The target was a bacterial heme-binding protein: MNLELALRMCEASVKQAGREGALISVAVVDAGGHLVAFQRMDGSEIAGPALAPGKAYTAVAHRMSTADLAPLVAPGGELYGLAGDRYVCFGGGIPLRDSGEGRRVVGAVGVSGGTVAQDVACAEAAASLWDGG

The starting antibody Fv, with each chain numbered sequentially, was: VH: QVQLVQSGAEVKKPGSSVKVSCKASGYNIAAFIMSWVRQAPGQGLEYLGYIYQNAGIINYNDKFKGRVTITADKSTSTAYMELSSLRSEDTAVYYCARPWTPKSQSGLAVWGQGTMVTVSS VL: DVVMTQSPLSLPVTLGQPASISCRSSQSVLFSSGINYLYWFQQRPGQSPRRLIYKGSNRDSGVPDRFSGSGSGTDFTLKISRVEAEDVGVYYCMQDNGLSETFGQGTKLEIK

Predicted starting complex, target first:
């Protein structure tokens, strides 16, 4: 993960938000969950700067998309109670994996500001630029 | 009233370049994606690229191998498409087009009148 | 590359009768948001294309309600419930995946 690619990933996400008719915040984090790049569209909701990095962190920390994590943390799920104050466990966070057989998580993208489905679509647009995925 | 008015027809020699303009009236050109599409005589429509100036994004069709350059000038409300190293197969009508609303930046709702570019020796 | 395949390529129709044009995409145009990024255009001779249908099934303002779009994912249909003389022209479908805008080959609609 480097800054140039992370910025291009943010731009791809913002472009998809325009196609969706959504106003988003997008964050890209490295393997340690540290912020590499962040962009906030004008007029996007004020929760976005907290939620987008939170989704990215959650995706790298748990090595899975926040959309896949969501049913596991819901009532009746195996991980009920996991979310707490630390993690943002609804769609819009996607881990970035290397091309090795183990498919290690080397970073993540997180998007917030649209519907959950729109946030996922915008995160997928960013993730599509990742070579190892 | 939204209009896209393109520059006039051009006749070019192989190996030269052409720069087509698209003047937008009635809206902020930087707020919308502006796409460029061409149509060779008797052929279908072919995408060249787009610019989304407020987002700082430009995208090109890889088929043209860096021969196409798309720009926009917000102060004159004009977008440009330049195609270099022209070949006879680049003979076509070139269109600019944009989506209907900034709230949905996809689809080519508003079209320019087209610019005929003829490449001949 | 996404390939858009239209059928038929030539469509002679009697005035007042229905017409149907098929469009198949080599890749799904349905995004996680539930939006199909598929569009239909009409091009009359010597004119710029005019958009008829956006995002799969939504009719543009000013387009007669005899035009309708349907389908999802890879298979789409444009229908004209009752063809009128003014409907003569070439019809194109288009997908927009955010990287490219890919058009079908066109369907030429003729009266008779």
């Amino acid at each position: 993960m480097n800054l140039e690619l992370a910025l291009r990933m943010c731009e791809a996400s913002v472009k998809q938000a325009g196609r969706e008719g959504a106003l988003i915040s997008v964050a890209v984090v490295d393997a340690g969950g540290h912020l590499v790049a962040f962009q906030r569209m004008d007029g996007s909701e004020i929760a976005g700067p907290a939620l987008a990095p939170g989704k990215a962190y959650t995706a790298v920390a748990h090595r899975m998309s926040t959309a896949d994590l969501a049913p596991l943390v819901a009532p009746g799920g195996e991980l009920y109670g996991l979310a707490g104050d630390r993690y943002v466990c609804f769609g819009g966070g996607i881990p970035l994996r290397d091309s090795g057989e183990g498919r290690r998580v080397v970073g993540a993208v997180g998007v917030s500001g649209g519907t959950v489905a729109q946030d996922v679509a915008c995160a997928e647009a960013a993730a599509s630029l990742w070579d190892g995925g | 009233q939204v209009q896209l008015v393109q520059s006039g027809a051009e006749v070019k020699k192989p190996g030269s370049s052409v720069k087509v303009s698209c003047k937008a009236s009635g809206y902020n050109i930087a707020a919308f994606i502006m796409s460029w599409v061409r149509q060779a005589p008797g052929q279908g429509l072919e995408y060249l690229g787009y610019i989304y100036q407020n987002a700082g994004i430009i995208n090109y069709n890889d088929k043209f191998k860096g021969r196409v350059t798309i720009t926009a000038d917000k102060s004159t409300s004009t977008a440009y498409m330049e195609l270099s190293s022209l070949r006879s197969e680049d003979t076509a009508v070139y269109y600019c087009a944009r989506p209907w609303t900034p709230k949905s930046q996809s689809g080519l709702a508003v079209w320019g009148q087209g610019t005929m570019v003829t490449v001949s020796s | 590359d996404v390939v858009m395949t239209q059928s038929p390529l030539s469509l002679p129709v009697t005035l007042g009768q229905p017409a149907s044009i098929s469009c198949r995409s080599s890749q799904s145009v349905l995004f996680s948001s539930g939006i199909n990024y598929l569009y239909w255009f009409q091009q009359r001779p010597g004119q710029s294309p005019r958009r008829l249908i956006y995002k799969g099934s939504n009719r543009d303002s000013g387009v007669p309600d005899r035009f309708s779009g349907s389908g999802s994912g890879t298979d789409f249909t444009l229908k004209i419930s009752r063809v009128e003389a003014e409907d003569v022209g070439v019809y194109y479908c288009m997908q927009d995946n955010g990287l490219s805008e890919t058009f079908g080959q066109g369907t030429k609609l003729e009266i008779k």

All structures and binding effects were predicted computationally rather than measured.

## Round 1

Heavy I57, which packed against target E11 and K15, was mutated to leucine. In the I57L variant, predicted recognition of the target was about equal to that of the parent (the best design so far), which was retained. Leucine touched the same residues, suggesting that either aliphatic shape fitted.

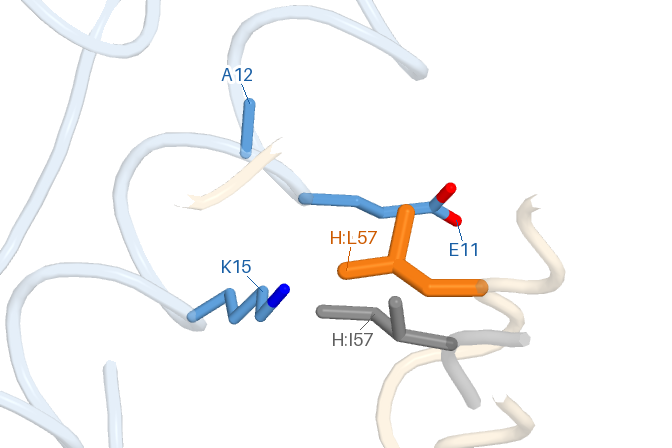
Heavy I57L with target E11, A12 and K15, showing the old side chain in gray, the new in orange and target residues in blue. Only one of the repeated predictions is pictured each time, with dashes for its possible hydrogen bonds; the text goes by what most predictions agree on, which may be fewer bonds.

## Round 2

Light S33G removed a hydroxyl that hydrogen-bonded to target E20. The variant was predicted to bind far worse and was discarded. It could not be placed reliably, but the lost bond or a more flexible loop may have been responsible.

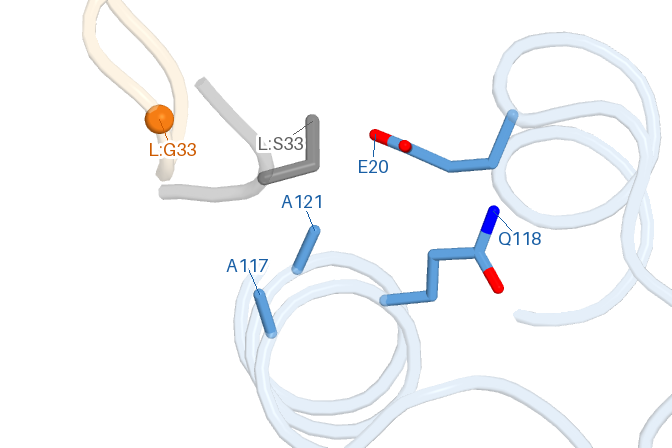
Light S33G with target E20, A117, Q118 and A121.

## Round 3

Light S32, which rested against target A121 and hydrogen-bonded to E124, became glycine. According to the prediction, S32G made the antibody worse at holding the target, and the parent was kept. The binding geometry was uncertain, although glycine has no hydroxyl to offer the carboxylate.

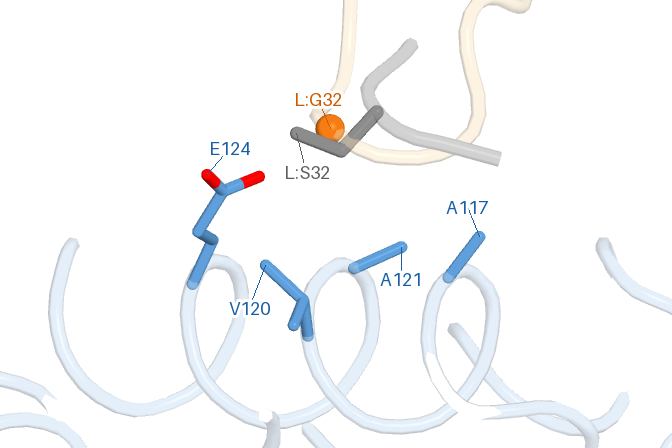
Light S32G with target A117, V120, A121 and E124.

## Round 4

Light S33G was combined with light Y37S. Both original residues hydrogen-bonded to target E20; the tyrosine also bonded to Q16 and the R19 backbone, and lay against R19. The pair was computed to be strongly detrimental and was dropped. No dependable complex emerged, and the share due to Y37S could not be separated.

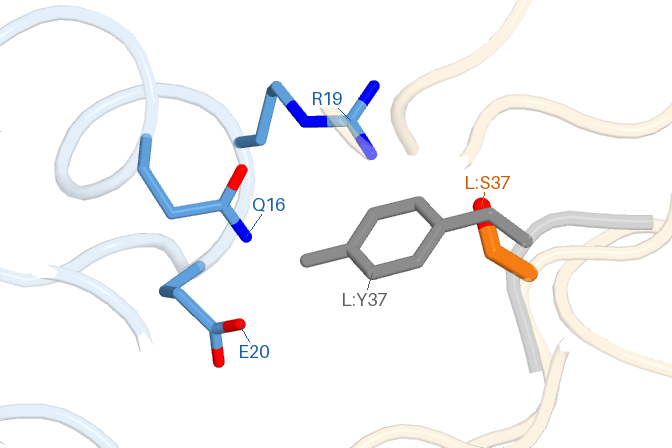
Light Y37S, laid onto the parent's pose, with target Q16, R19 and E20.

## Round 5

Light S32Y replaced the serine contacting target A121 and E124. In this variant, predicted recognition was poorer than in the parent, which stood. Its contacts could not be assigned. With glycine also unfavorable, the site appeared to suit a small polar side chain.

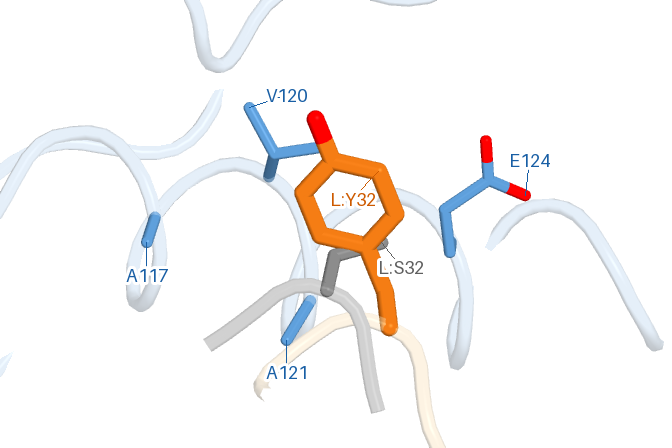
Light S32Y with target A117, V120, A121 and E124.

## Round 6

Light F31H and light S33N changed a ring packed against target Q16 and the serine bonded to target E20. The variant was predicted to bind far worse and was set aside. Without a trustworthy structure or separate mutations, the cause remained open.

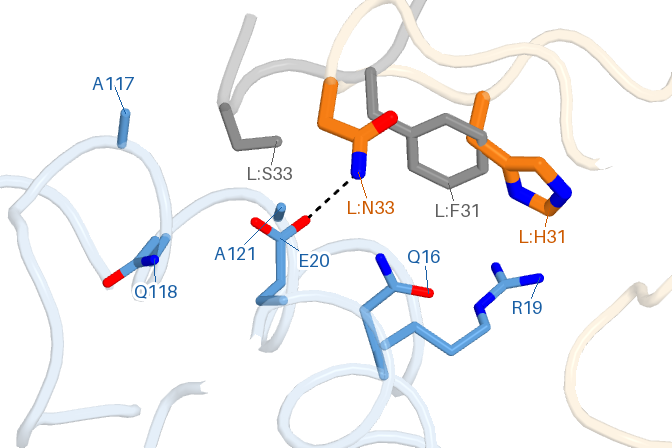
Light F31H and S33N with target Q16, R19, E20 and A121.

## Round 7

Heavy K103, whose backbone hydrogen-bonded to that of target G21, became leucine. In the prediction, K103L made the antibody much worse at holding the target, and it was not adopted. The complex was poorly defined. Leucine can form the same backbone bond, so that contact alone did not explain the result.

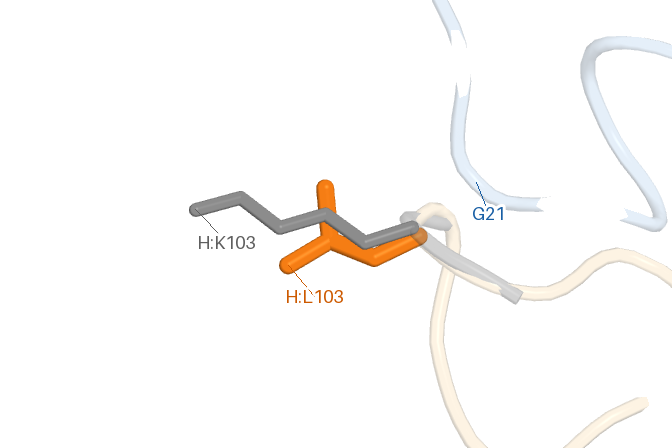
Heavy K103L with target G21.

## Round 8

Light Y37F removed the hydroxyl from the tyrosine that engaged target Q16, R19 and E20. The computed effect was detrimental, leaving the parent unchanged. Although no reliable placement was obtained, the ring was preserved, which suggested that the hydroxyl's hydrogen bonds mattered.

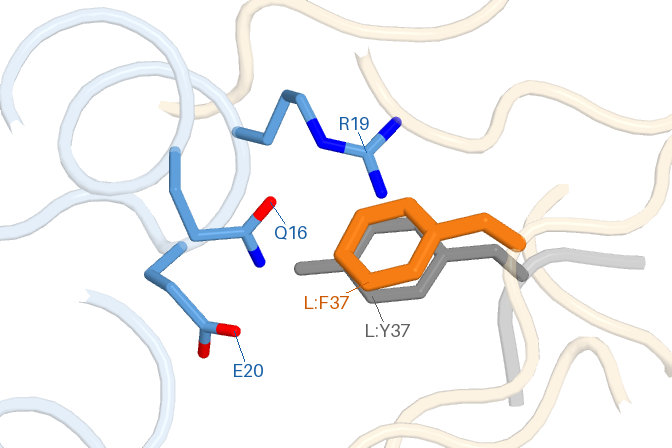
Light Y37F with target Q16, R19 and E20.

## Round 9

Heavy S104D was paired with light F31N. The serine had only grazed target G18 and R19, while the phenylalanine packed against Q16. The variant was predicted to bind better and became the parent.

Light N31 hydrogen-bonded to target E20, whereas heavy D104 stayed peripheral. Heavy I57 gained packing on target V14. Lost were the bonds from heavy K103 and light Y37 to the target backbone, and light S32's packing on target A121. The new amide bond or a negative charge near target R19 may have helped, but neither mutation was isolated.

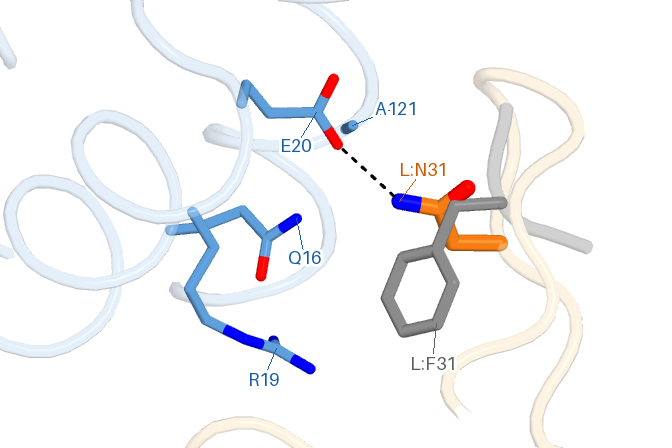
Light F31N with target Q16, R19, E20 and A121.

## Round 10

Heavy A55V and light D96N were introduced together. The alanine lay at the fringe of target V14; the aspartate formed a salt bridge and a backbone hydrogen bond with target R19. Predicted recognition was far poorer than in the parent, which was retained. No clear binding mode was found. Neutralizing the salt bridge was a plausible cause, although the bulkier valine could have contributed.

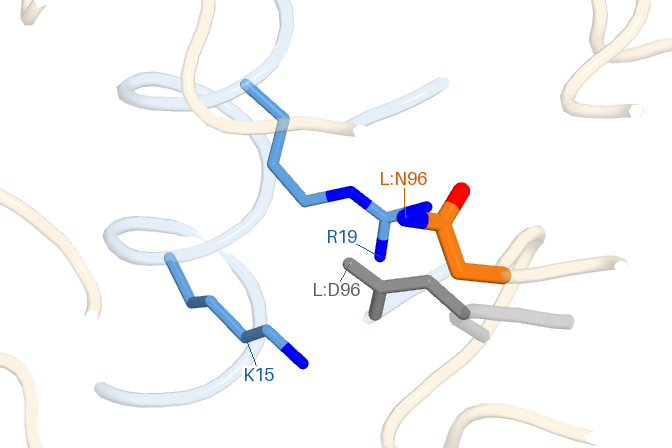
Light D96N with target K15 and R19.

## Round 11

Light N97, in marginal contact with target R19, was mutated to tyrosine. According to the prediction, N97Y made the antibody far better at holding the target, and it was carried forward.

The ring packed against target A125 and S128, whose small side chains probably left room for it on the helix. Light Q27 gained a bond to the target S128 backbone, heavy Y52 packed on target G18, and the heavy Q105 backbone switched its bond from target G18 to R19. These gains apparently outweighed the loss of bonds from light N31 and S33 to target E20.

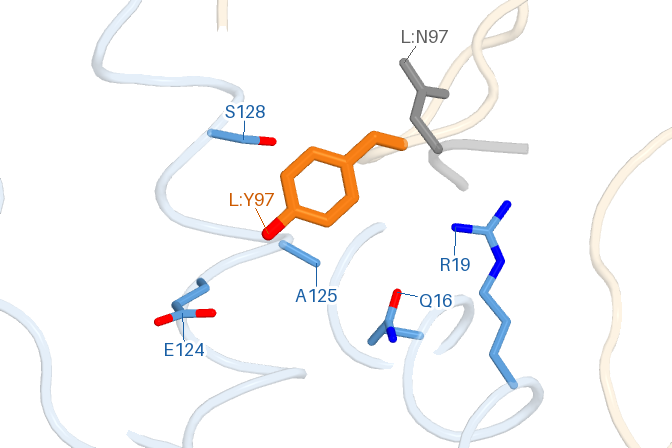
Light N97Y with target Q16, R19, E124, A125 and S128.

## Round 12

Heavy Y52W enlarged the ring lying against target G18. The computed effect was inconsequential, and the parent was kept. Tryptophan additionally reached target V14 and M41, while heavy Y50 and K103 gained bonds to target E11 and G21. However, heavy I57 lost its packing on target K15 and light Q27 its bond to target S128, so the changes may have cancelled out.

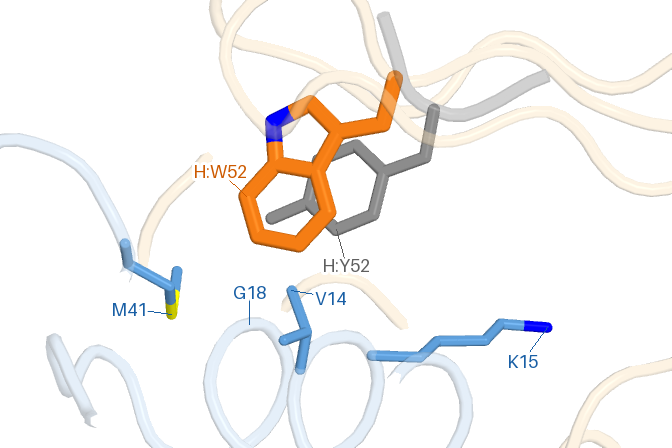
Heavy Y52W with target V14, K15, G18 and M41.

## Round 13

Light N31H was combined with light Y97F. The asparagine had only brushed target Q16, E20, A121 and E124; the tyrosine covered A125 and S128. The variant was predicted to bind far worse and was rejected.

Light H31 packed on target A121 and bonded to its backbone. Light F97 made a backbone bond to target R19 but no longer covered A125 and S128, and heavy Y52 and I57 also lost packing. Reduced packing may have explained the decline, though neither mutation could be blamed alone.

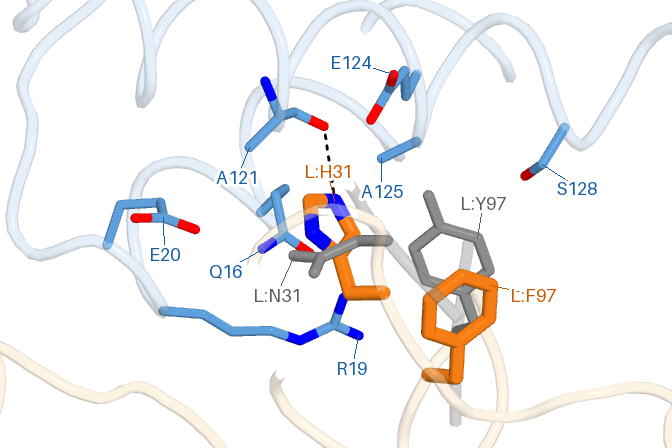
Light N31H and Y97F with target Q16, R19, A121, A125 and S128.

## Round 14

Light D96P and light Y97D altered adjacent residues. The original aspartate had salt-bridged target R19 and bonded through its backbone to K15 and R19, while the tyrosine lay on A125 and S128. Predicted recognition was much poorer, and the parent stood. The new contacts were undetermined, but losing both the bridging carboxylate and the ring was probably costly, and proline may have distorted the loop.

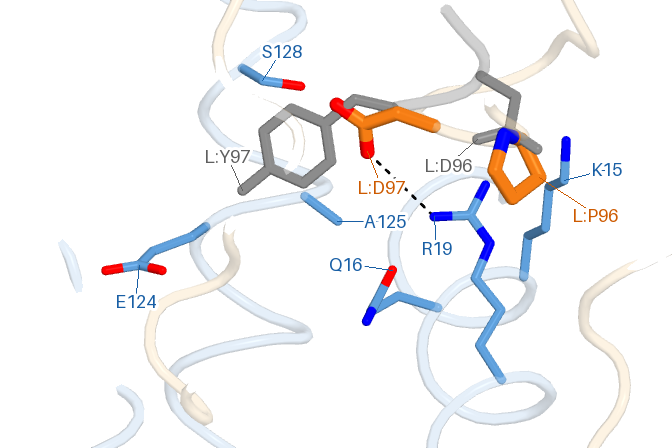
Light D96P and Y97D with target K15, R19, A125 and S128.

## Round 15

Light S33, which had no persistent target contact in this parent, became asparagine. In the prediction, S33N made the antibody better at holding the target, and it was adopted.

Light N33 hydrogen-bonded to target E20, presumably helped by its longer reach, and light N31 now packed on target A121 and bonded to its backbone. This cast suspicion on light F31H in round 6, although the parents differed.

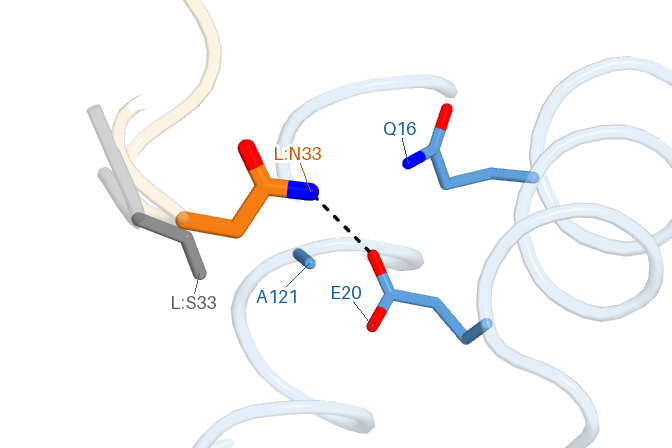
Light S33N with target Q16, E20 and A121.

## Round 16

Heavy S106Y and light N31H replaced a serine hydrogen-bonded to target R19 and the asparagine engaging target A121. The pair was computed to be strongly detrimental and was not kept.

Heavy Y106 found no stable contact. Light H31 packed against target Q16, A121 and E124 without the former hydrogen bond. Heavy Q105, light Q27 and light D96 also lost bonds, although light Y97 gained one. The larger rings may have disrupted this polar network, but their effects were not separated.

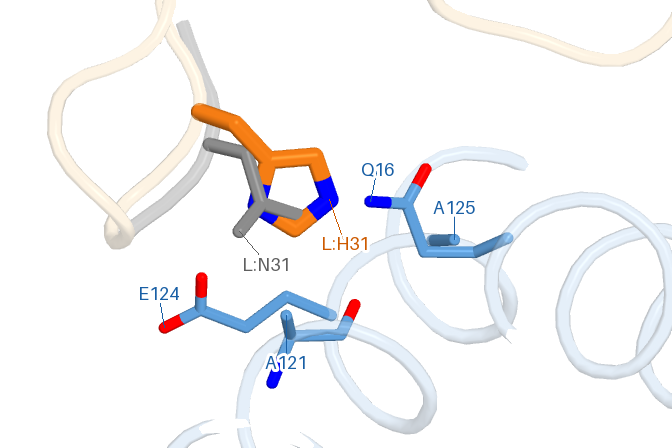
Light N31H with target Q16, A121, E124 and A125.

## Final design and target preferences

The best design came from round 15 and carried heavy S104D with light F31N, S33N and N97Y. It had a confidently modelled interface and was predicted to bind far better than the start.

Its sequence was: VH: QVQLVQSGAEVKKPGSSVKVSCKASGYNIAAFIMSWVRQAPGQGLEYLGYIYQNAGIINYNDKFKGRVTITADKSTSTAYMELSSLRSEDTAVYYCARPWTPKDQSGLAVWGQGTMVTVSS VL: DVVMTQSPLSLPVTLGQPASISCRSSQSVLNSNGINYLYWFQQRPGQSPRRLIYKGSNRDSGVPDRFSGSGSGTDFTLKISRVEAEDVGVYYCMQDYGLSETFGQGTKLEIK

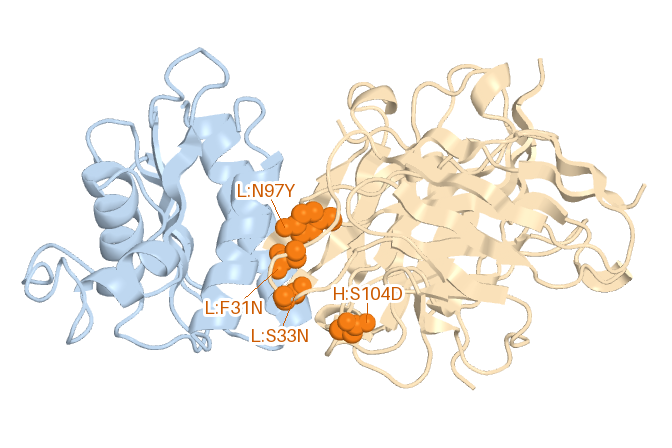
The final complex, with the target in pale blue, the antibody in pale orange and side chains differing from the start as orange spheres.

The predictions favored polar contacts around target Q16, R19, E20 and E124, flanked by packing. Tyrosine at light 97, against target A125 and S128, gave the clearest gain. Light Y37 was preferred with its hydroxyl, bonded to target Q16, while serine at light 32 suited target E124 and asparagine at light 33 suited target E20. Light D96 and heavy S106 supplied an acid and a small hydroxyl for target R19, and light N31 an amide for the target A121 backbone, although these positions were changed only in pairs. Heavy I33 and Y50 on target K15, and light L99 on target R8, E11, A12 and L129, provided packing that was never varied.

Similar side chains were tolerated at heavy 52 and 57. The predictions disfavored glycine at light 32 or 33, tyrosine at light 32, phenylalanine at light 37 and leucine at heavy 103. Every combination that placed histidine at light 31, or replaced light D96 or Y97, was also predicted to bind far worse.